A binder for this site on a DUF6883 domain-containing protein from Pseudomonadota faces a mixed surface: aromatic and aliphatic side chains lie along strands, interspersed with charged and hydroxyl-bearing groups. The chemical problem is to cover the nonpolar parts without leaving polar groups stripped of water and unpaired. The binder is a 122-residue nanobody. All structures and binding effects described here are computed, not measured.

Target sequence: MMPLQAVGMGHRPSAIYLPECDRLHIERAKIVDYLLSDGNGRGKAGFFRRLGFHSDRWEELADALRHQASSNPVCSQFDSPYGTRYVVEGSLLSPDGRWPPARIATVWLLESATSQRPRLITAFPA

Starting nanobody sequence: EVQLVESGGGLVQPGGSLTLSCAASGFAFRFYYMAWYRQAPGKKRELVAGISPADDTTYMDSVKGRFTISRDNAKNSVYLQMNSLRAEDTAVYYCARHYSGLGGIPVGVASWGQGTLVTVSS

Computed backbone of the complex, before any changes:
């Protein structure tokens, strides 16, 4: 288990945070073709759109997801031979400016074979 | 606070039926994979049935054809209809909330209920 260091952004000293949390990887296709796509059928895209996110400005959702994941501790971790999945729950700052912010869960994968940055797998309302 | 409250357990004769209910609160229910697990004394807890946000279901082999999992997103509830009950179905049954992965496939258990006892005995 790699040690995590507190960053001067209000992290709690005893909490565990994503490894490489300042370098989280989000593919454009994950935002445009999955999270903001009606194709998955269960209203996930509608949820993000009601918060003011749009596919033509996909970087806004990507940045908000990185902020959510780096500002909150890991709440669950699931190991496998092919990598570790991390779940982070916390507030998603959104273009509509709502208060309190919506809470979401983000799921990240750190593949053991490549030792690369954690990659976003999915996100959904908490 | 996330809560999962099971009900409907009890004593039933072999061949009988029971309906278990799980009332959920404190989270956005319709986006989560929900499942029923069971644990007999001295045994490991095992998955009985699961249902995805898209209503795709899975069942352990020994309960296929006898048990039906369903969900009602308007009531934030999950149900397990158990028919043709057998002595080996005796266990504490737990409602579980899973984090959802890509395609609605469960990642791991986020929350457990406290359980409801089902006893199948003549």
């Amino acid at each position: 288990m790699m040690p995590l260091q507190a960053v001067g952004m209000g992290h709690r000293p005893s909490a565990i945070y994503l490894p490489e949390c300042d370098r989280l990887h989000i593919e454009r296709a994950k935002i445009v073709d999955y999270l903001l796509s009606d194709g998955n059928g269960r209203g996930k895209a509608g949820f993000f759109r009601r918060l003011g996110f749009h596919s033509d400005r996909w970087e806004e959702l990507a940045d908000a997801l990185r902020h959510q994941a780096s500002s909150n501790p890991v709440c669950s971790q699931f190991d496998s031979p092919y990598g570790t999945r991390y779940v982070v729950e916390g507030s998603l700052l959104s273009p509509d400016g709502r208060w309190p912010p919506a809470r979401i869960a983000t799921v990240w994968l750190l593949e053991s074979a490549t030792s690369q940055r954690p990659r976003l797998i999915t996100a959904f309302p908490a | 606070e996330v809560q999962l409250v099971e009900s409907g357990g009890g004593l039933v004769q072999p061949g009988g039926s029971l309906t278990l209910s799980c009332a959920a609160s404190g989270f956005a229910f319709r986006f989560y994979y929900m499942a029923w697990y069971r644990q007999a004394p001295g045994k490991k807890r095992e998955l009985v049935a699961g249902i995805s946000p898209a209503d795709d279901t899975t069942y352990m082999d020994s309960v296929k054809g006898r048990f039906t999992i369903s969900r009602d997103n308007a009531k934030n509830s999950v149900y397990l209809q158990m028919n043709s009950l057998r002595a080996e179905d005796t266990a504490v049954y737990y409602c579980a909330r899973h984090y959802s992965g890509l395609g609605g496939i469960p990642v791991g258990v986020a929350s457990w209920g406290q359980g409801t006892l089902v006893t199948v005995s003549s």

Numbering runs sequentially along each chain, not by an antibody scheme. Substitutions are always in the binder, and each variant is compared with the parent, the best design so far.

For the variant with L to G at position 102, predicted binding is far better. The starting design has no reliable placement on the target, whereas this one docks with G102, in CDR3, grazing target R85, V107 and T122. Glycine may permit a close approach or a loop conformation that leucine prevents. This variant becomes the parent.

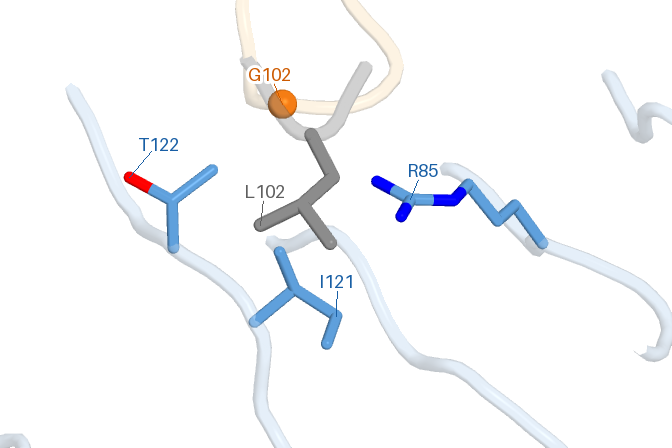
L to G at position 102 near target R85, I121 and T122, with the earlier binder overlaid on the new pose (old side chain gray, new orange, target residues blue). These views use one predicted model apiece and draw its polar contacts as dashes; only those that persist from model to model count as bonds in the text.

It seems that A to E at position 54 is unfavorable to predicted binding. In CDR2, A54 only brushes target R42, while E54 rests against it without a salt bridge. Elsewhere, target E89 loses its bonds to binder Y32 and R97 and gains one to Y99, so the cost may be indirect. The parent stays.

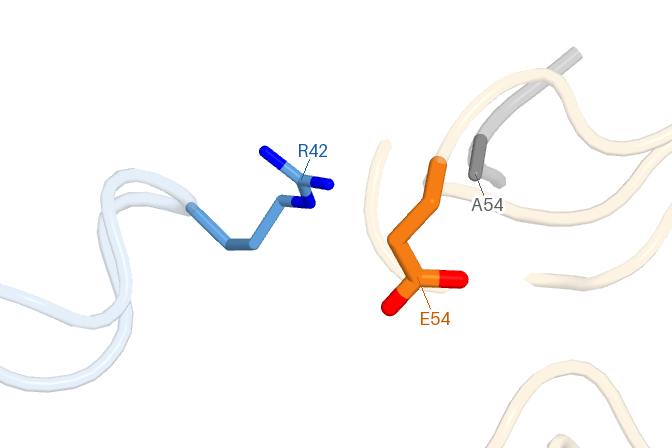
A to E at position 54, beside target R42.

With Y to W at position 32, A to D at position 54 and T to N at position 58, the binder likely ranks alongside the parent in predicted affinity. In CDR1, W32 still covers target F124 and A126 but hydrogen-bonds to the P125 backbone instead of E89. D54 gains a salt bridge to target R42, while binder R97 loses its own to E89. Position 58 makes no lasting contact with either side chain. Gains and losses may cancel, and the parent is retained.

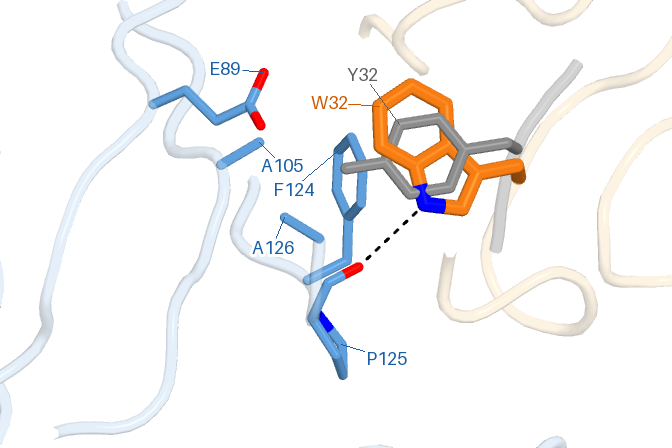
Y to W at position 32, with target E89, F124, P125 and A126.

The variant combining Y to R at position 32, S to M at position 100 and G to A at position 102 shows a large computed loss in affinity. It cannot be placed reliably. In the parent, Y32 and S100 both lie against target F124, and Y32 bonds to E89. Disturbing these contacts or crowding position 102 could be responsible, but the effects cannot be separated.

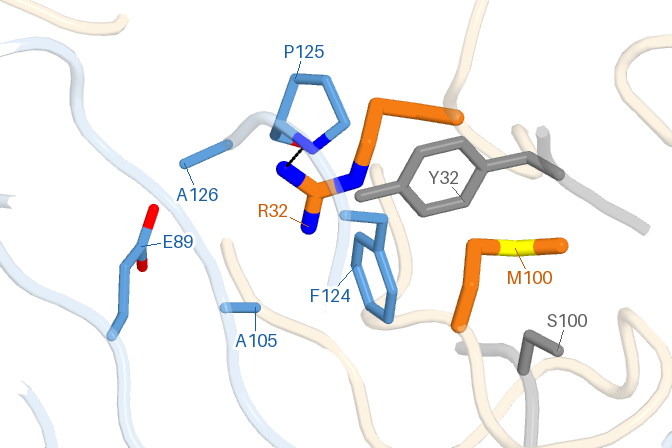
Y to R at position 32 and S to M at position 100, near target E89, F124 and A126.

With I in place of Y at position 99, modelled affinity falls far below the parent's. This CDR3 tyrosine lies across target C75, S76, V87 and E89, and the variant has no dependable binding geometry. A shorter, branched side chain probably cannot span that surface as a ring does.

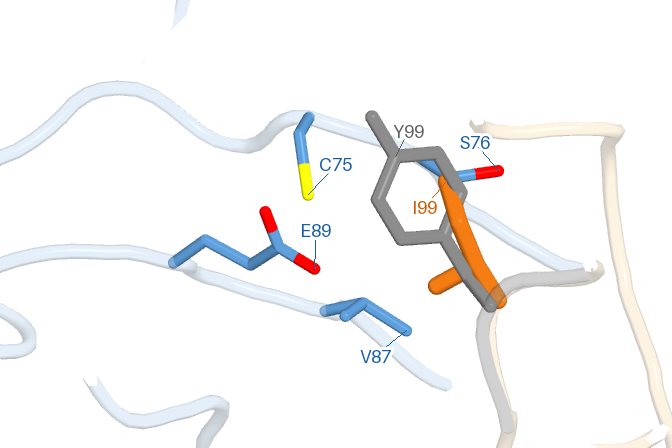
Y to I at position 99, overlaid on the parent's pose near target C75, S76, V87 and E89.

For the variant with Y to W at position 32 alone, the interface is predicted to bind about as well as before. Either ring covers target F124 and A126, and the hydrogen bond again moves from E89 to the P125 backbone. Target E89 gains a bond from binder Y99 and loses its salt bridge with R97. Both aromatics appear acceptable, and the parent is unchanged.

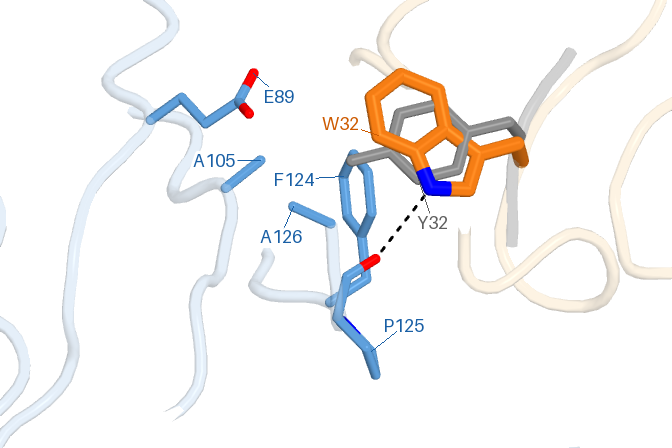
Y to W at position 32 as a single substitution, with target E89, F124, P125 and A126.

Together, Y to W at position 32, A to E at position 54 and V to F at position 107 seem favorable to predicted binding. In CDR3, the valine lies against target S76, Q77 and F78, whereas phenylalanine reaches F78, R85, V87 and the target's own V107. Binder Y99 gains contact with target F78 and a hydrogen bond to S76. W32 again bonds to the target backbone, and E54 has no persistent contact. Since the first two substitutions are individually neutral and unfavorable, fuller nonpolar coverage by F107 is a plausible explanation, though it is not tested alone. All three pass into the new parent.

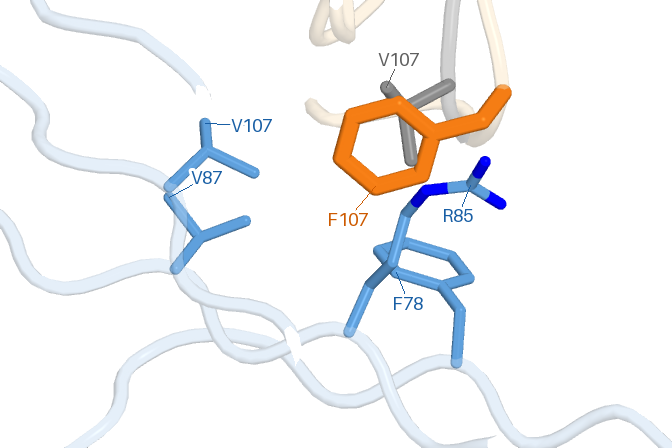
V to F at position 107, with the earlier binder overlaid on the new pose near target F78, R85, V87 and V107.

With R to E at position 30, the binder likely ranks above the parent in computed affinity. R30, in CDR1, sits near target R50, another positive charge, while E30 makes no sustained contact. Relief of repulsion is the probable benefit, with no new bond required. The substitution is carried forward.

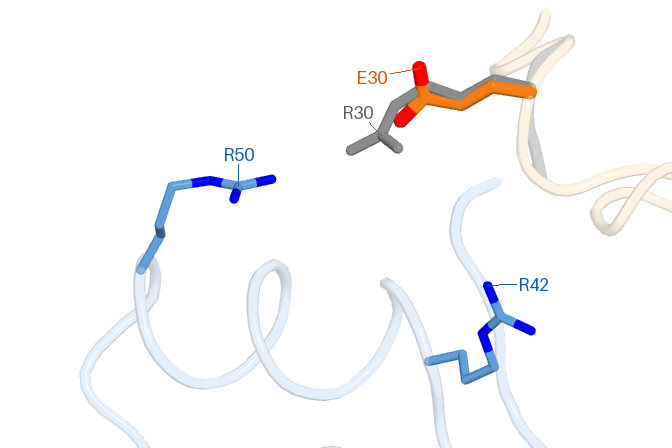
R to E at position 30, with target R42 and R50.

The variant F to Y at position 107, assessed against the target, gives a large predicted loss in affinity. Tyrosine keeps contact with target F78 and R85 and hydrogen-bonds to the latter, but leaves target V87 and V107. Binder Y99 also loses its bond to S76. The hydroxyl apparently draws the ring off the nonpolar patch, and a new salt bridge from binder D55 to target R42 does not compensate.

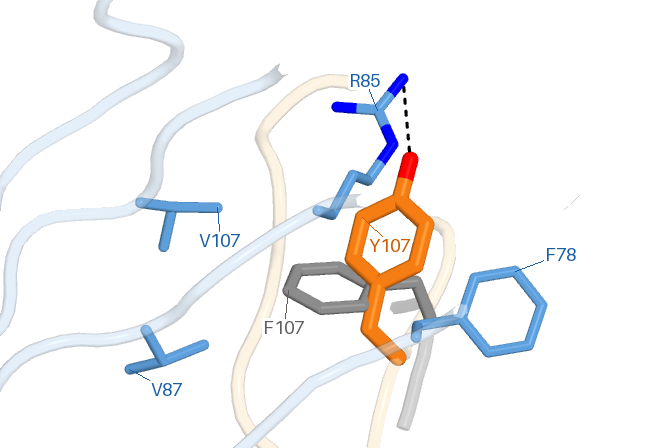
F to Y at position 107, among target F78, R85, V87 and V107.

On substitution of E to M at position 54, expected affinity decreases. In the current parent E54 rests against target R42, and methionine touches both G41 and R42. The added contact may be worth less than a negative charge near arginine, although the earlier alanine comparison shows that glutamate is not always an advantage here.

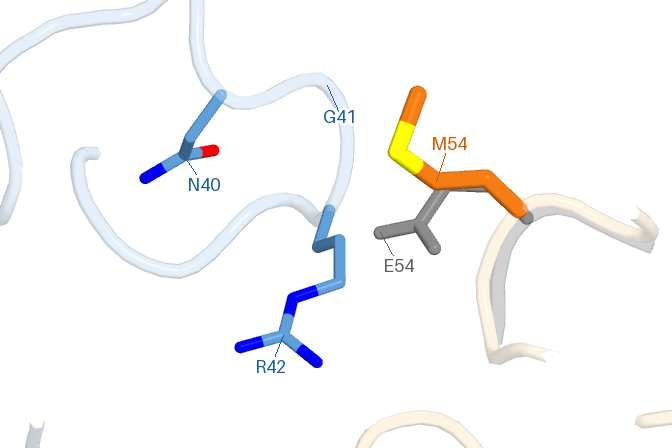
E to M at position 54, beside target N40, G41 and R42.

For the variant with Y to F at position 99, the modelled interface binds worse. The ring still meets target S76, F78 and V87, but the hydrogen bonds to S76 and E89 disappear. In contrast to position 107, this position seems to offer a hydroxyl polar partners without compromising ring packing.

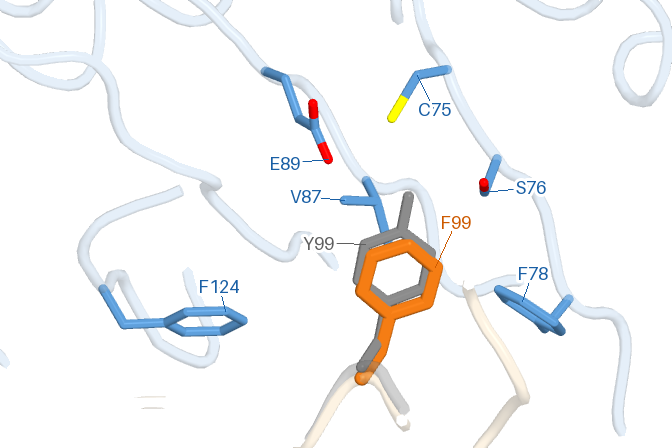
Y to F at position 99, with target S76, F78, V87 and E89.

It seems that V to L at position 109 is strongly unfavorable to predicted binding. Both CDR3 side chains only skim target F78, and binder S100 gains contact with target F124. The contacts do not explain the loss.

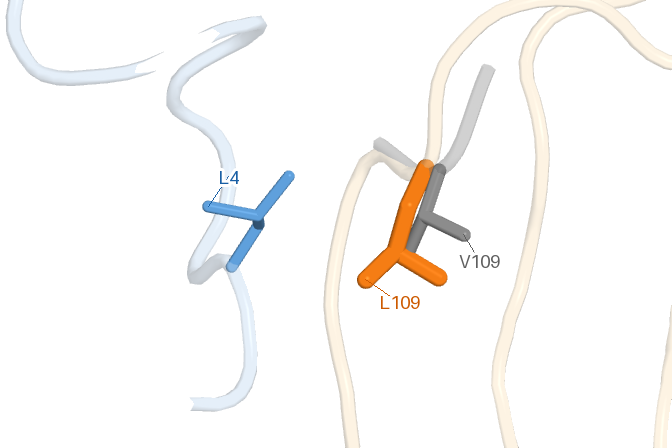
V to L at position 109, with target L4.

With G to Y at position 108, the binder is expected to rank far below the parent. G108 lightly touches target F78, and the variant finds no well-defined placement. Glycine may allow a backbone shape that positions the neighboring F107.

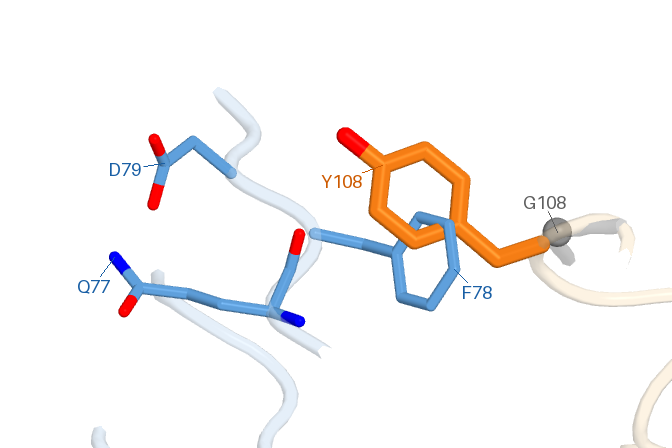
G to Y at position 108, overlaid on the parent's pose near target Q77, F78 and D79.

The variant with P to S at position 53, E to D at position 54 and F to Y at position 107 shows a large computed drop in affinity. S53 adds a backbone hydrogen bond to target R42 where proline has no regular contact, but the shorter D54 scarcely reaches that arginine. Y107 loses contact with target V87. The result agrees with that for Y107 alone, though the CDR2 substitutions may contribute.

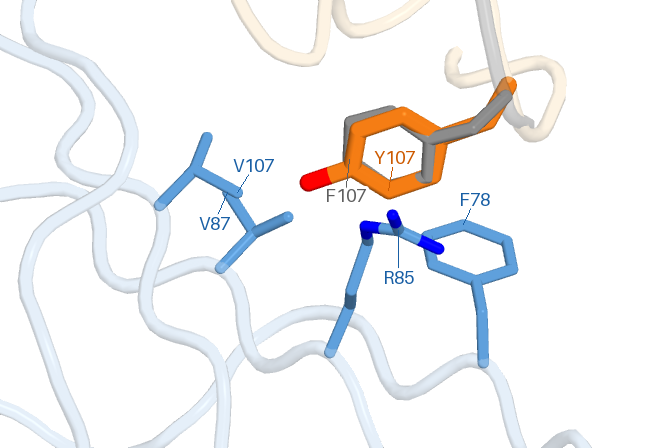
F to Y at position 107 within the triple variant, with target F78, R85, V87 and V107.

On substitution of G to W at position 108, predicted affinity decreases relative to the parent. Where glycine grazes target F78, tryptophan spreads over G10, S76, Q77, F78, R85 and V87 and hydrogen-bonds to S76. However, the binder shifts, and Y99 loses its bonds to target S76 and E89 and its contact with F78. The new packing may partly offset that disruption, which would explain a smaller penalty than for tyrosine.

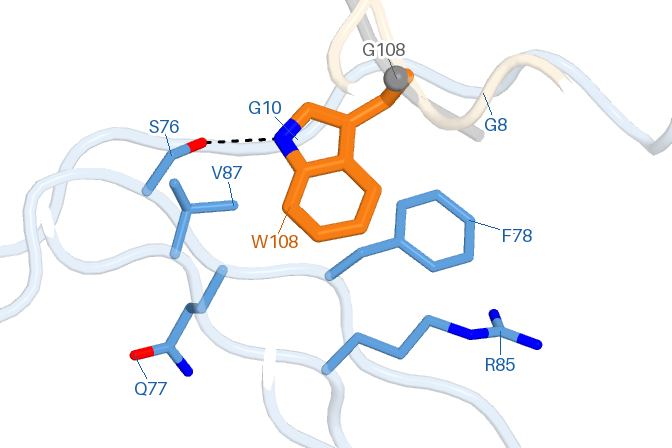
G to W at position 108, with the earlier binder overlaid on the new pose near target G10, S76, Q77, F78, R85 and V87.

For the variant with F to H at position 31, Y to W at position 99 and G to W at position 101, predicted binding is far worse. No trustworthy arrangement emerges. In the parent, F31 lies against target G43, K44 and P125, Y99 bonds to target S76 and E89, and G101 brushes target I121 and T122. Lost bonds and added bulk are both plausible causes, and no single substitution can be blamed.

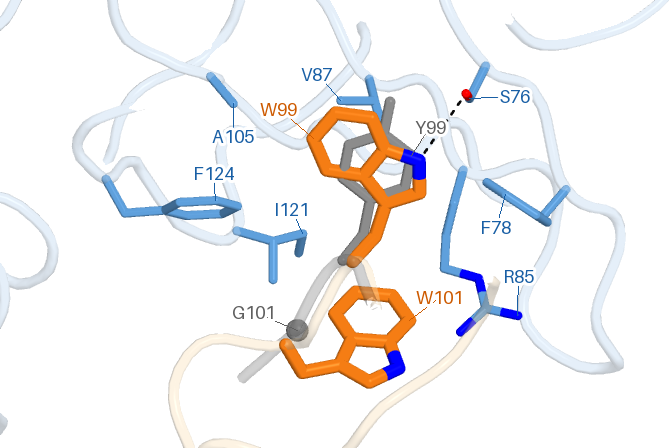
Y to W at position 99 and G to W at position 101, near target S76, F78, V87, I121 and F124.

The best design overall carries E30, W32, E54, G102 and F107. Its interface is modelled with confidence, and it is predicted to bind far better than the start.

Final nanobody sequence: EVQLVESGGGLVQPGGSLTLSCAASGFAFEFWYMAWYRQAPGKKRELVAGISPEDDTTYMDSVKGRFTISRDNAKNSVYLQMNSLRAEDTAVYYCARHYSGGGGIPFGVASWGQGTLVTVSS

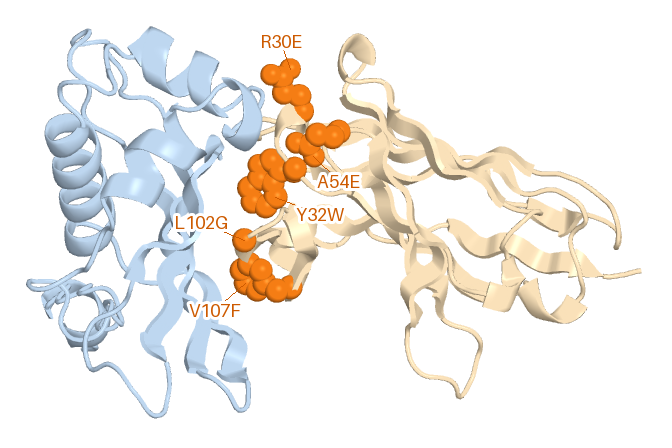
The final complex, with the target pale blue, the binder pale orange and side chains that differ from the start as orange spheres.

The predictions favor an interface carried by aromatic residues in CDR3 and CDR1. Binder position 99 calls for tyrosine, whose ring covers target F78 and V87 while its hydroxyl reaches S76 and E89. Position 107 prefers phenylalanine against target F78, R85, V87 and V107. In CDR1, F31 meets target G43, K44 and P125, tyrosine or tryptophan at position 32 covers F124 and A126, and binder A28 adds a backbone hydrogen bond to target A126. At the periphery, glutamate is preferred to arginine at position 30 and to methionine at position 54, although its value at 54 depends on context. Glycine is favored at positions 102 and 108, and valine at 109. The predictions argue against a hydroxyl at 107, loss of the ring or hydroxyl at 99, positive charge near target R50, and bulky additions that gain contacts by displacing those of binder Y99.